The target was the Apple domain of human plasma kallikrein.

Target sequence: CHSKIYPGVDFGGEELNVTFVKGVNVCQETCTKMIRCQFFTYSLLPEDCKEEKCKCFLRLSMDGSPTRIAYGTQGSSGYSLRLC

Starting antibody Fv, with VH and VL each numbered sequentially: VH: EVQLLESGGGLVQPGGSLRLSCAASGFTVSNSFMSWVRQAPGKGLEWVSSITFLAGSTYYADSVKGRFTISRDNSKNTLYLQMNSLRAEDTAVYYCARKNPFFDEDKKNFDVWGQGTTVTVSS VL: QAVLTQPASLSASPGASASLTCTLRSGINDGELIIYWYQQKPGSPPQYLLRYNSDGIKQQGSGVPSRFSGSKDASANAGILLISGLQSEDEADYYCMIPYENSRVFGGGTKLTVL

Computed backbone of the complex, before any changes:
């Protein structure tokens, strides 16, 4: 299983939804519960956070791989645990 | 060892149908991201269709939407491409391919292709 | 308006370097995009060579010599496959590919001749 969280990495893809959650592990759980979500990015940018919750970007691509990857970002990314 | 073997190609008239199969060994098709890619004689590669993890999303090139259907049978570990309303421009070698989705995965198992099966659509 | 454009052919001498370009359509930003490269010899299926995004992703396929490398030219909006120390066995068709919208898009391919 690919439970690993990649700090400082942004996984790009098609956007399914954006939600506010408390923490990167909740973002991963949210992606895992959404059958179409394959990977996610949890943003720690101040503009993406309210009241201890931050944006959780839920994404997919046709082959399960991010289509774009950025390094040195303010956030963390990972994969749906359904890929186990 | 990971292997893919396509079959089901042949000669068919325009408007006809064929069903291609891709038998997989060394991995489970249902736990993988699978694609069909074709190559017309003397031409380049053209992606045709993909199916994602589980029996979820399917994707099709505009040139085949409404005519081709990708599917899989987990009990036989086999990927299928049902091709209907075939046209001369569908003439090609058809490859199946498997892609590992994880960006930091072992490159040895990243992308596997079969040997292809030939479809000829001719009057 | 092809999504990816590759020159149809390129010739180079043994021992030299070849720089195969894959130009993205205007409006597609090549920054952070993962570009995949494939080699195909006559009568054989395509073979994955490598992928390149930046120094963070450059991953070679199994058995691919280190003389194959990827890069990008931001000023030309292009991915580049560099083959150094060319050998006769490098004579082949080379395709780039990107994921684009809800599809996988291949370039038209470059036939590399080693003379």
């Amino acid at each position: 299983c690919h439970s690993k969280i990649y700090p400082g990495v942004d996984f790009g893809g098609e956007e399914l939804n954006v939600t506010f959650v408390k923490g990167v592990n909740v973002c991963q759980e949210t992606c895992t519960k959404m059958i179409r979500c394959q990977f996610f990015t949890y943003s720690l940018l101040p503009e993406d956070c309210k009241e201890e919750k931050c944006k959780c970007f839920l994404r997919l691509s046709m082959d399960g791989s991010p289509t774009r990857i950025a390094y040195g970002t303010q956030g963390s990314s990972g994969y749906s645990l359904r890929l186990c | 060892e990971v292997q893919l073997l396509e079959s089901g190609g042949g000669l068919v008239q325009p408007g006809g149908s064929l069903r291609l199969s891709c038998a997989a060994s060394g991995f489970t098709v249902s736990n993988s991201f699978m694609s069909w890619v074709r190559q017309a004689p003397g031409k380049g590669l053209e992606w045709v269709s993909s199916i994602t993890f589980l029996a979820g999303s399917t994707y099709y090139a505009d040139s085949v939407k409404g005519r081709f259907t990708i599917s899989r049978d987990n009990s036989k570990n086999t990927l299928y491409l049902q091709m209907n309303s075939l046209r001369a421009e569908d003439t090609a070698v058809y490859y199946c391919a498997r892609k590992n989705p994880f960006f930091d995965e072992d490159k040895k198992n990243f992308d596997v292709w079969g040997q292809g099966t030939t479809v000829t659509v001719s009057s | 308006q092809a999504v990816l454009t590759q020159p149809a052919s390129l010739s180079a001498s043994p021992g030299a370097s070849a720089s195969l370009t894959c130009t993205l359509r205007s409006g597609i930003n090549d920054g952070e995009l993962i570009i995949y490269w494939y080699q195909q010899k006559p009568g054989s299926p395509p073979q994955y060579l490598l992928r390149y995004n930046s120094d963070g992703i450059k991953q070679q396929g199994s058995g691919v010599p280190s003389r194959f490398s990827g890069s990008k030219d931001a000023s030309a909006n292009a991915g580049i496959l560099l083959i150094s120390g060319l050998q006769s066995e490098d004579e082949a068709d080379y395709y780039c590919m990107i994921p684009y919208e809800n599809s996988r898009v291949f370039g038209g391919g470059t036939k590399l001749t080693v003379l």

All structures and outcomes here were predicted by computer, and none was measured.

The first variant, VH Lys99Val in CDR-H3, came out behind the starting design in the prediction. Lysine had formed a salt bridge with target Asp63 and a hydrogen bond to target Ser65. Valine still touched Asp63, but a short, nonpolar side chain can make neither bond, which probably explains the loss. The starting design remained the template, the best design so far and the basis for each comparison.

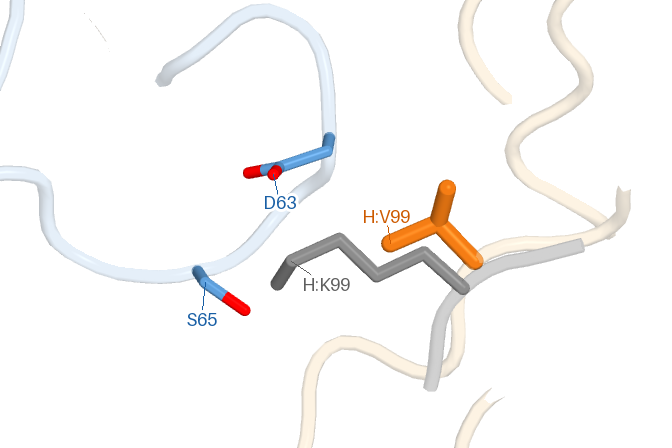
VH Lys99Val beside target Asp63 and Ser65, with the old side chain gray, the new one orange and target residues blue. These views use one predicted model apiece and draw its polar contacts as dashes; the discussion ignores those that don't recur across predictions.

VH Phe102Leu/VL Asn102Arg ranked level with the template and was not kept. In CDR-H3, leucine gave up the ring's contacts with target His2, Tyr79 and Leu83 and lay against Cys84. In CDR-L3, arginine formed a salt bridge with target Glu14, which asparagine had only grazed. The two effects may have cancelled.

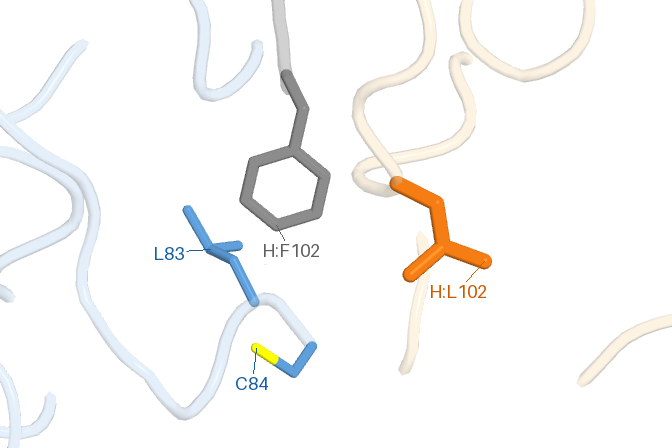
VH Phe102Leu near target Leu83 and Cys84, with the old binder laid onto the new pose.

VH Phe102Leu/VL Ile34Glu brought a large predicted loss. Ile34 in CDR-L1 had rested against target Thr67 and Ile69, with a backbone hydrogen bond to Thr67. The variant could not be placed reliably, so its contacts were unknown. A charge may suit that patch poorly, although the missing VH ring could also have contributed.

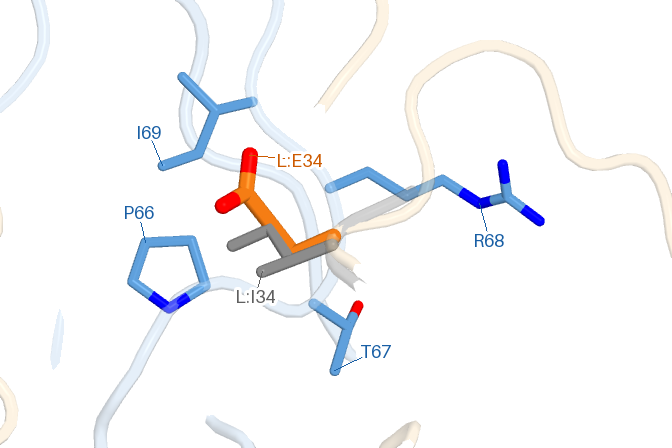
VL Ile34Glu with target Pro66, Thr67, Arg68 and Ile69.

With VH Lys99Phe/VL Leu33Tyr, the antibody ranked far worse. Phenylalanine could not supply the lysine's bonds to target Asp63 and Ser65, and tyrosine enlarged a CDR-L1 residue that had touched target Arg68. No dependable complex emerged to show how either ring fitted.

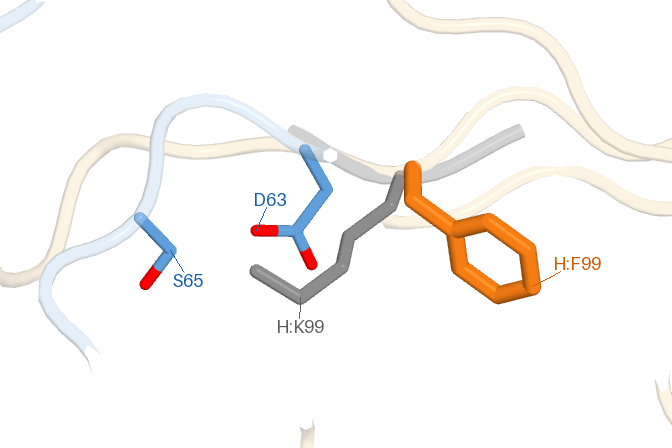
VH Lys99Phe with target Asp63 and Ser65.

VH Pro101Phe made a much poorer predicted binder. This CDR-H3 proline had sat against target Gly64 while its backbone hydrogen-bonded to target Ser65 and Tyr79. The new arrangement was too uncertain to read, but a bulky ring plausibly crowded this close approach or let the loop lose its shape.

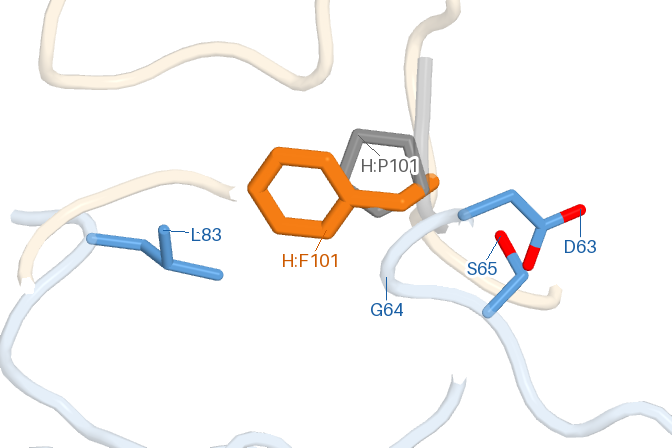
VH Pro101Phe with target Asp63, Gly64, Ser65 and Leu83.

VH Phe53Asn/VL Gly56Ile came out ahead in the prediction and became the template. In CDR-H2, asparagine only brushed target Arg82 and Leu83, where phenylalanine had rested. In CDR-L2, isoleucine laid a side chain against target Tyr71 in place of glycine's backbone hydrogen bond. Added nonpolar contact may have helped, but neither replacement was tested alone.

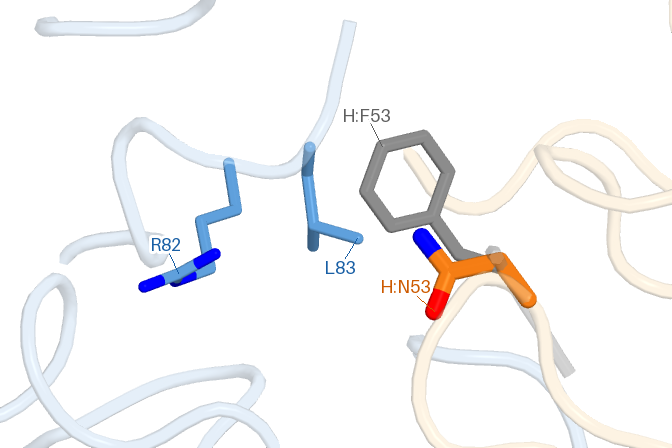
VH Phe53Asn beside target Arg82 and Leu83.

VH Leu54Trp left the ranking about unchanged and was set aside. Leucine in CDR-H2 had touched target Ile35, and tryptophan reached target Arg82 as well. Covering more surface here apparently offered no net benefit.

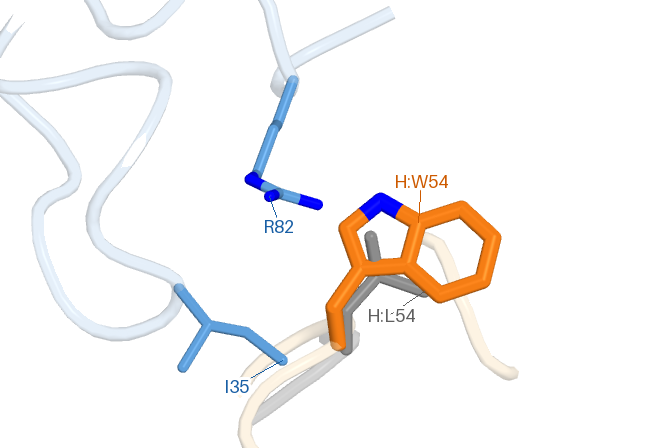
VH Leu54Trp beside target Ile35 and Arg82.

VH Ser57Val/VL Ile57Met gave a large predicted gain, and both replacements were carried forward. In CDR-H2, serine had hardly reached target Arg36, whereas valine settled against Arg36 and Leu60. In CDR-L2, isoleucine had touched only target Ile69, while methionine also met Tyr6, Phe11 and Tyr71. Its long, flexible chain seemed suited to this aromatic cluster, though either replacement or both could have produced the gain.

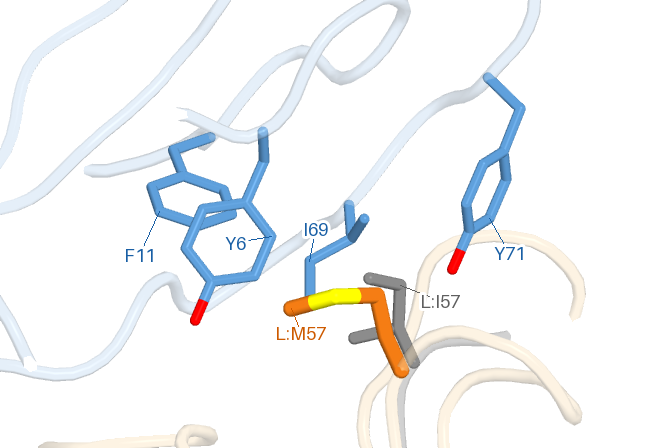
VL Ile57Met with target Tyr6, Phe11, Ile69 and Tyr71.

VH Lys99Arg produced no clear predicted change, so lysine stayed. In this template, lysine touched target Asp63 without a salt bridge. Arginine made that bridge, but VH Val57 lost its contacts with target Arg36 and Leu60. Either long, positive side chain appeared acceptable beside the aspartate.

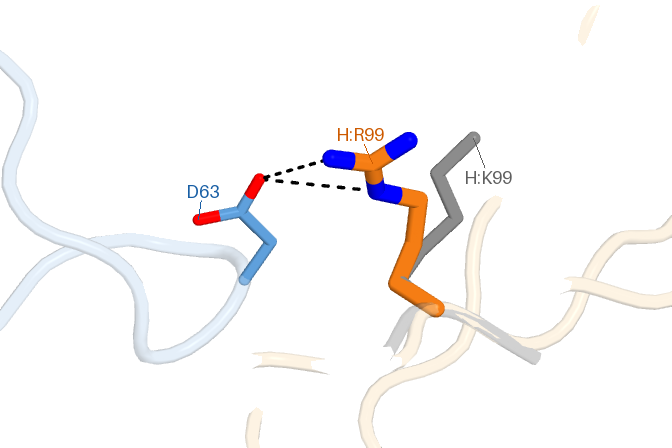
VH Lys99Arg beside target Asp63.

The variant VL Asn53Phe/Arg104Ala fell far behind in the prediction. Phenylalanine in CDR-L2 kept contact with target Ile69 and Tyr71 but lacked asparagine's hydrogen bond to Tyr71. Alanine in CDR-L3 lost the salt bridge to target Asp63 and most of the contact with target Met62. Both replacements removed a polar interaction, and both may have mattered.

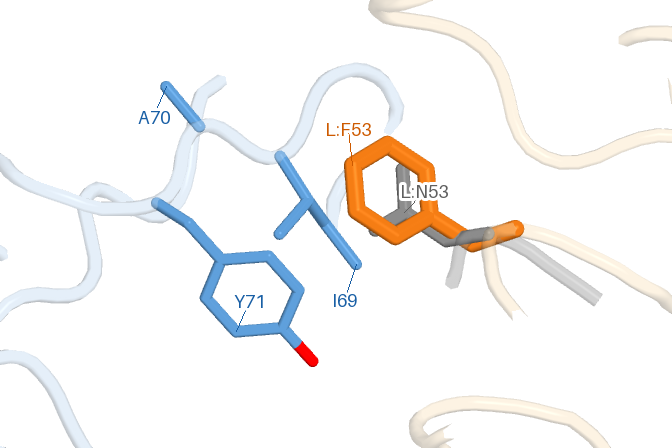
VL Asn53Phe with target Ile69, Ala70 and Tyr71.

VH Leu54Asp ranked slightly better and entered the template. Leucine had been lying against target Ile35 and Arg82. Aspartate kept the first contact and turned the second into a salt bridge, while VH Lys99 regained its bridge to target Asp63. Given tryptophan's neutral result, matching the arginine's charge seemed a little more useful than adding bulk.

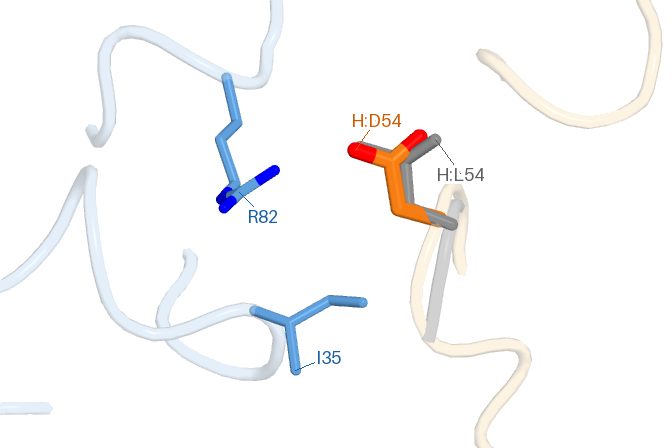
VH Leu54Asp beside target Ile35 and Arg82.

VH Asp106Gly/VL Asn53Val was a poorer predicted binder than this new template. Glycine removed a CDR-H3 contact with target His2 and may have loosened the loop. Valine touched target Ile69 but, unlike asparagine, missed Tyr71. The loss could not be divided between them.

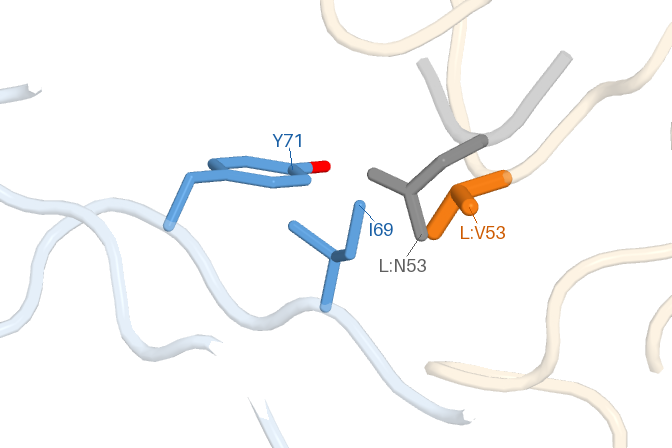
VL Asn53Val beside target Ile69 and Tyr71.

The framework replacement VL Arg51Thr led to a predicted loss. Arginine had hydrogen-bonded to target Ser65, whereas threonine made no lasting contact with the target, presumably because it was too short to span the gap.

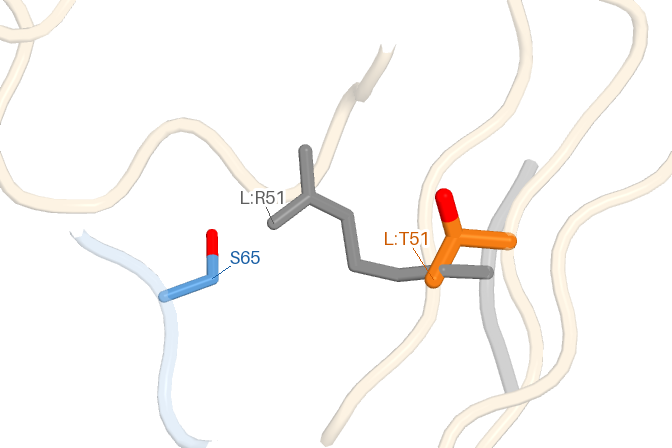
VL Arg51Thr with target Ser65.

VL Asn53Ile ranked worse. Like valine, isoleucine kept the contact with target Ile69 and lost the one with Tyr71. Elsewhere, the hydrogen bonds from VH Asn53 to target Gln38 and from VH Tyr59 to target Glu14 disappeared, suggesting a wider shift in the fit.

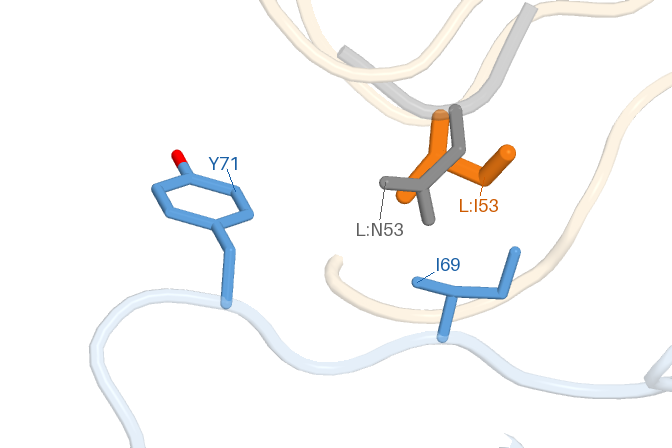
VL Asn53Ile beside target Ile69 and Tyr71.

On its own, VL Asn53Phe came out behind in the prediction. The ring touched target Ile69 and Tyr71 just as asparagine had, so local contacts did not explain the result, although VH Asn53 again lost its bond to target Gln38. Together, the variants at VL position 53 suggested a preference for a small polar side chain. The larger loss in the earlier pairing also hinted that VL Arg104 mattered, though the templates differed.

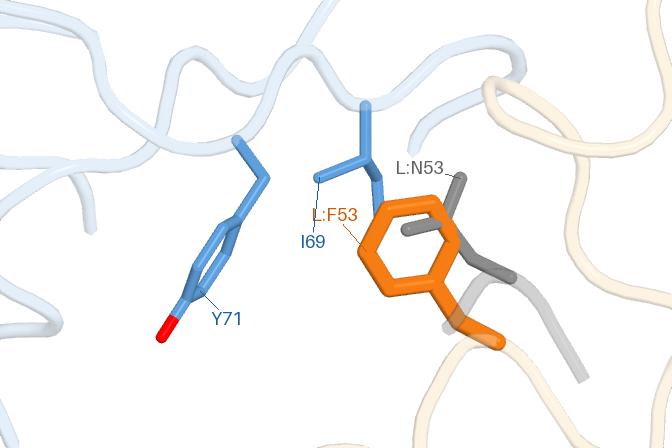
VL Asn53Phe beside target Ile69 and Tyr71.

VL Ile56Trp yielded a poorer predicted binder. Both side chains lay against target Tyr71, so the larger ring found no new partner. CDR-H3 gained some contacts but lost others, including the salt bridge to target Asp63 and a backbone hydrogen bond to target Tyr79. The extra bulk may have altered how the antibody sat.

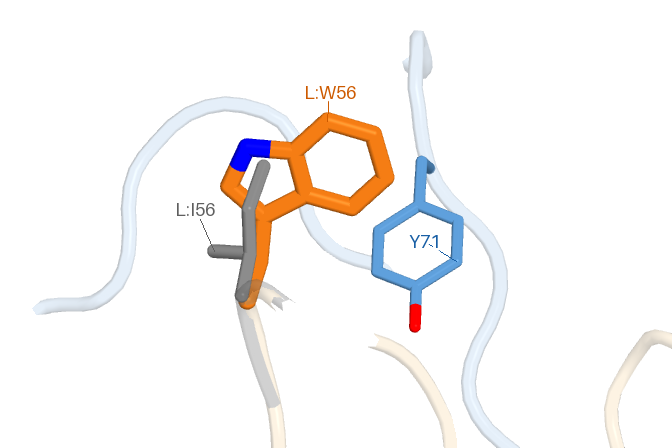
VL Ile56Trp beside target Tyr71.

The best design overall carried VH Phe53Asn/Leu54Asp/Ser57Val and VL Gly56Ile/Ile57Met. It ranked far better than the start, and its interface was predicted with confidence.

Final sequence: VH: EVQLLESGGGLVQPGGSLRLSCAASGFTVSNSFMSWVRQAPGKGLEWVSSITNDAGVTYYADSVKGRFTISRDNSKNTLYLQMNSLRAEDTAVYYCARKNPFFDEDKKNFDVWGQGTTVTVSS VL: QAVLTQPASLSASPGASASLTCTLRSGINDGELIIYWYQQKPGSPPQYLLRYNSDIMKQQGSGVPSRFSGSKDASANAGILLISGLQSEDEADYYCMIPYENSRVFGGGTKLTVL

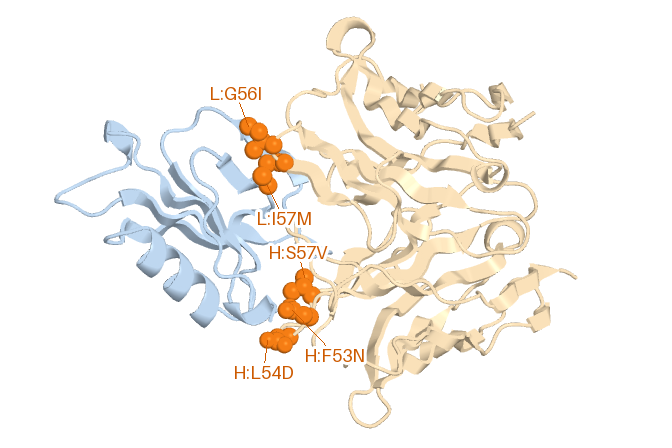
The whole final complex, with the target pale blue, the binder pale orange and side chains that differ from the start as orange spheres.

Against target Tyr6, Phe11, Ile69 and Tyr71, the predictions favored medium-sized nonpolar side chains at VL Ile56 and Met57, beside a polar VL Asn53. In CDR-H2 they favored VH Asn53 near target Gln38, a small nonpolar VH Val57 against target Arg36 and, slightly, an acidic VH Asp54 opposite target Arg82. Except for Asp54, the retained replacements were supported only as pairs.

Around the target loop from Met62 to Ser65, the predictions favored long, positive side chains at VH Lys99, VL Arg51 and probably VL Arg104, along with the compact VH Pro101. Aromatic VH Phe33, Trp47 and Tyr59 also lined this loop but were never varied. VH Phe102 and VL Ile34 supplied further nonpolar contact, with target Tyr79 and Ile69 respectively among their partners.

The replacements to avoid, by these predictions, were nonpolar residues at VH 99 or VL 53, large rings at VH 101 or VL 56, a short side chain at VL 51 and, less certainly, alanine at VL 104 or a negative charge at VL 34.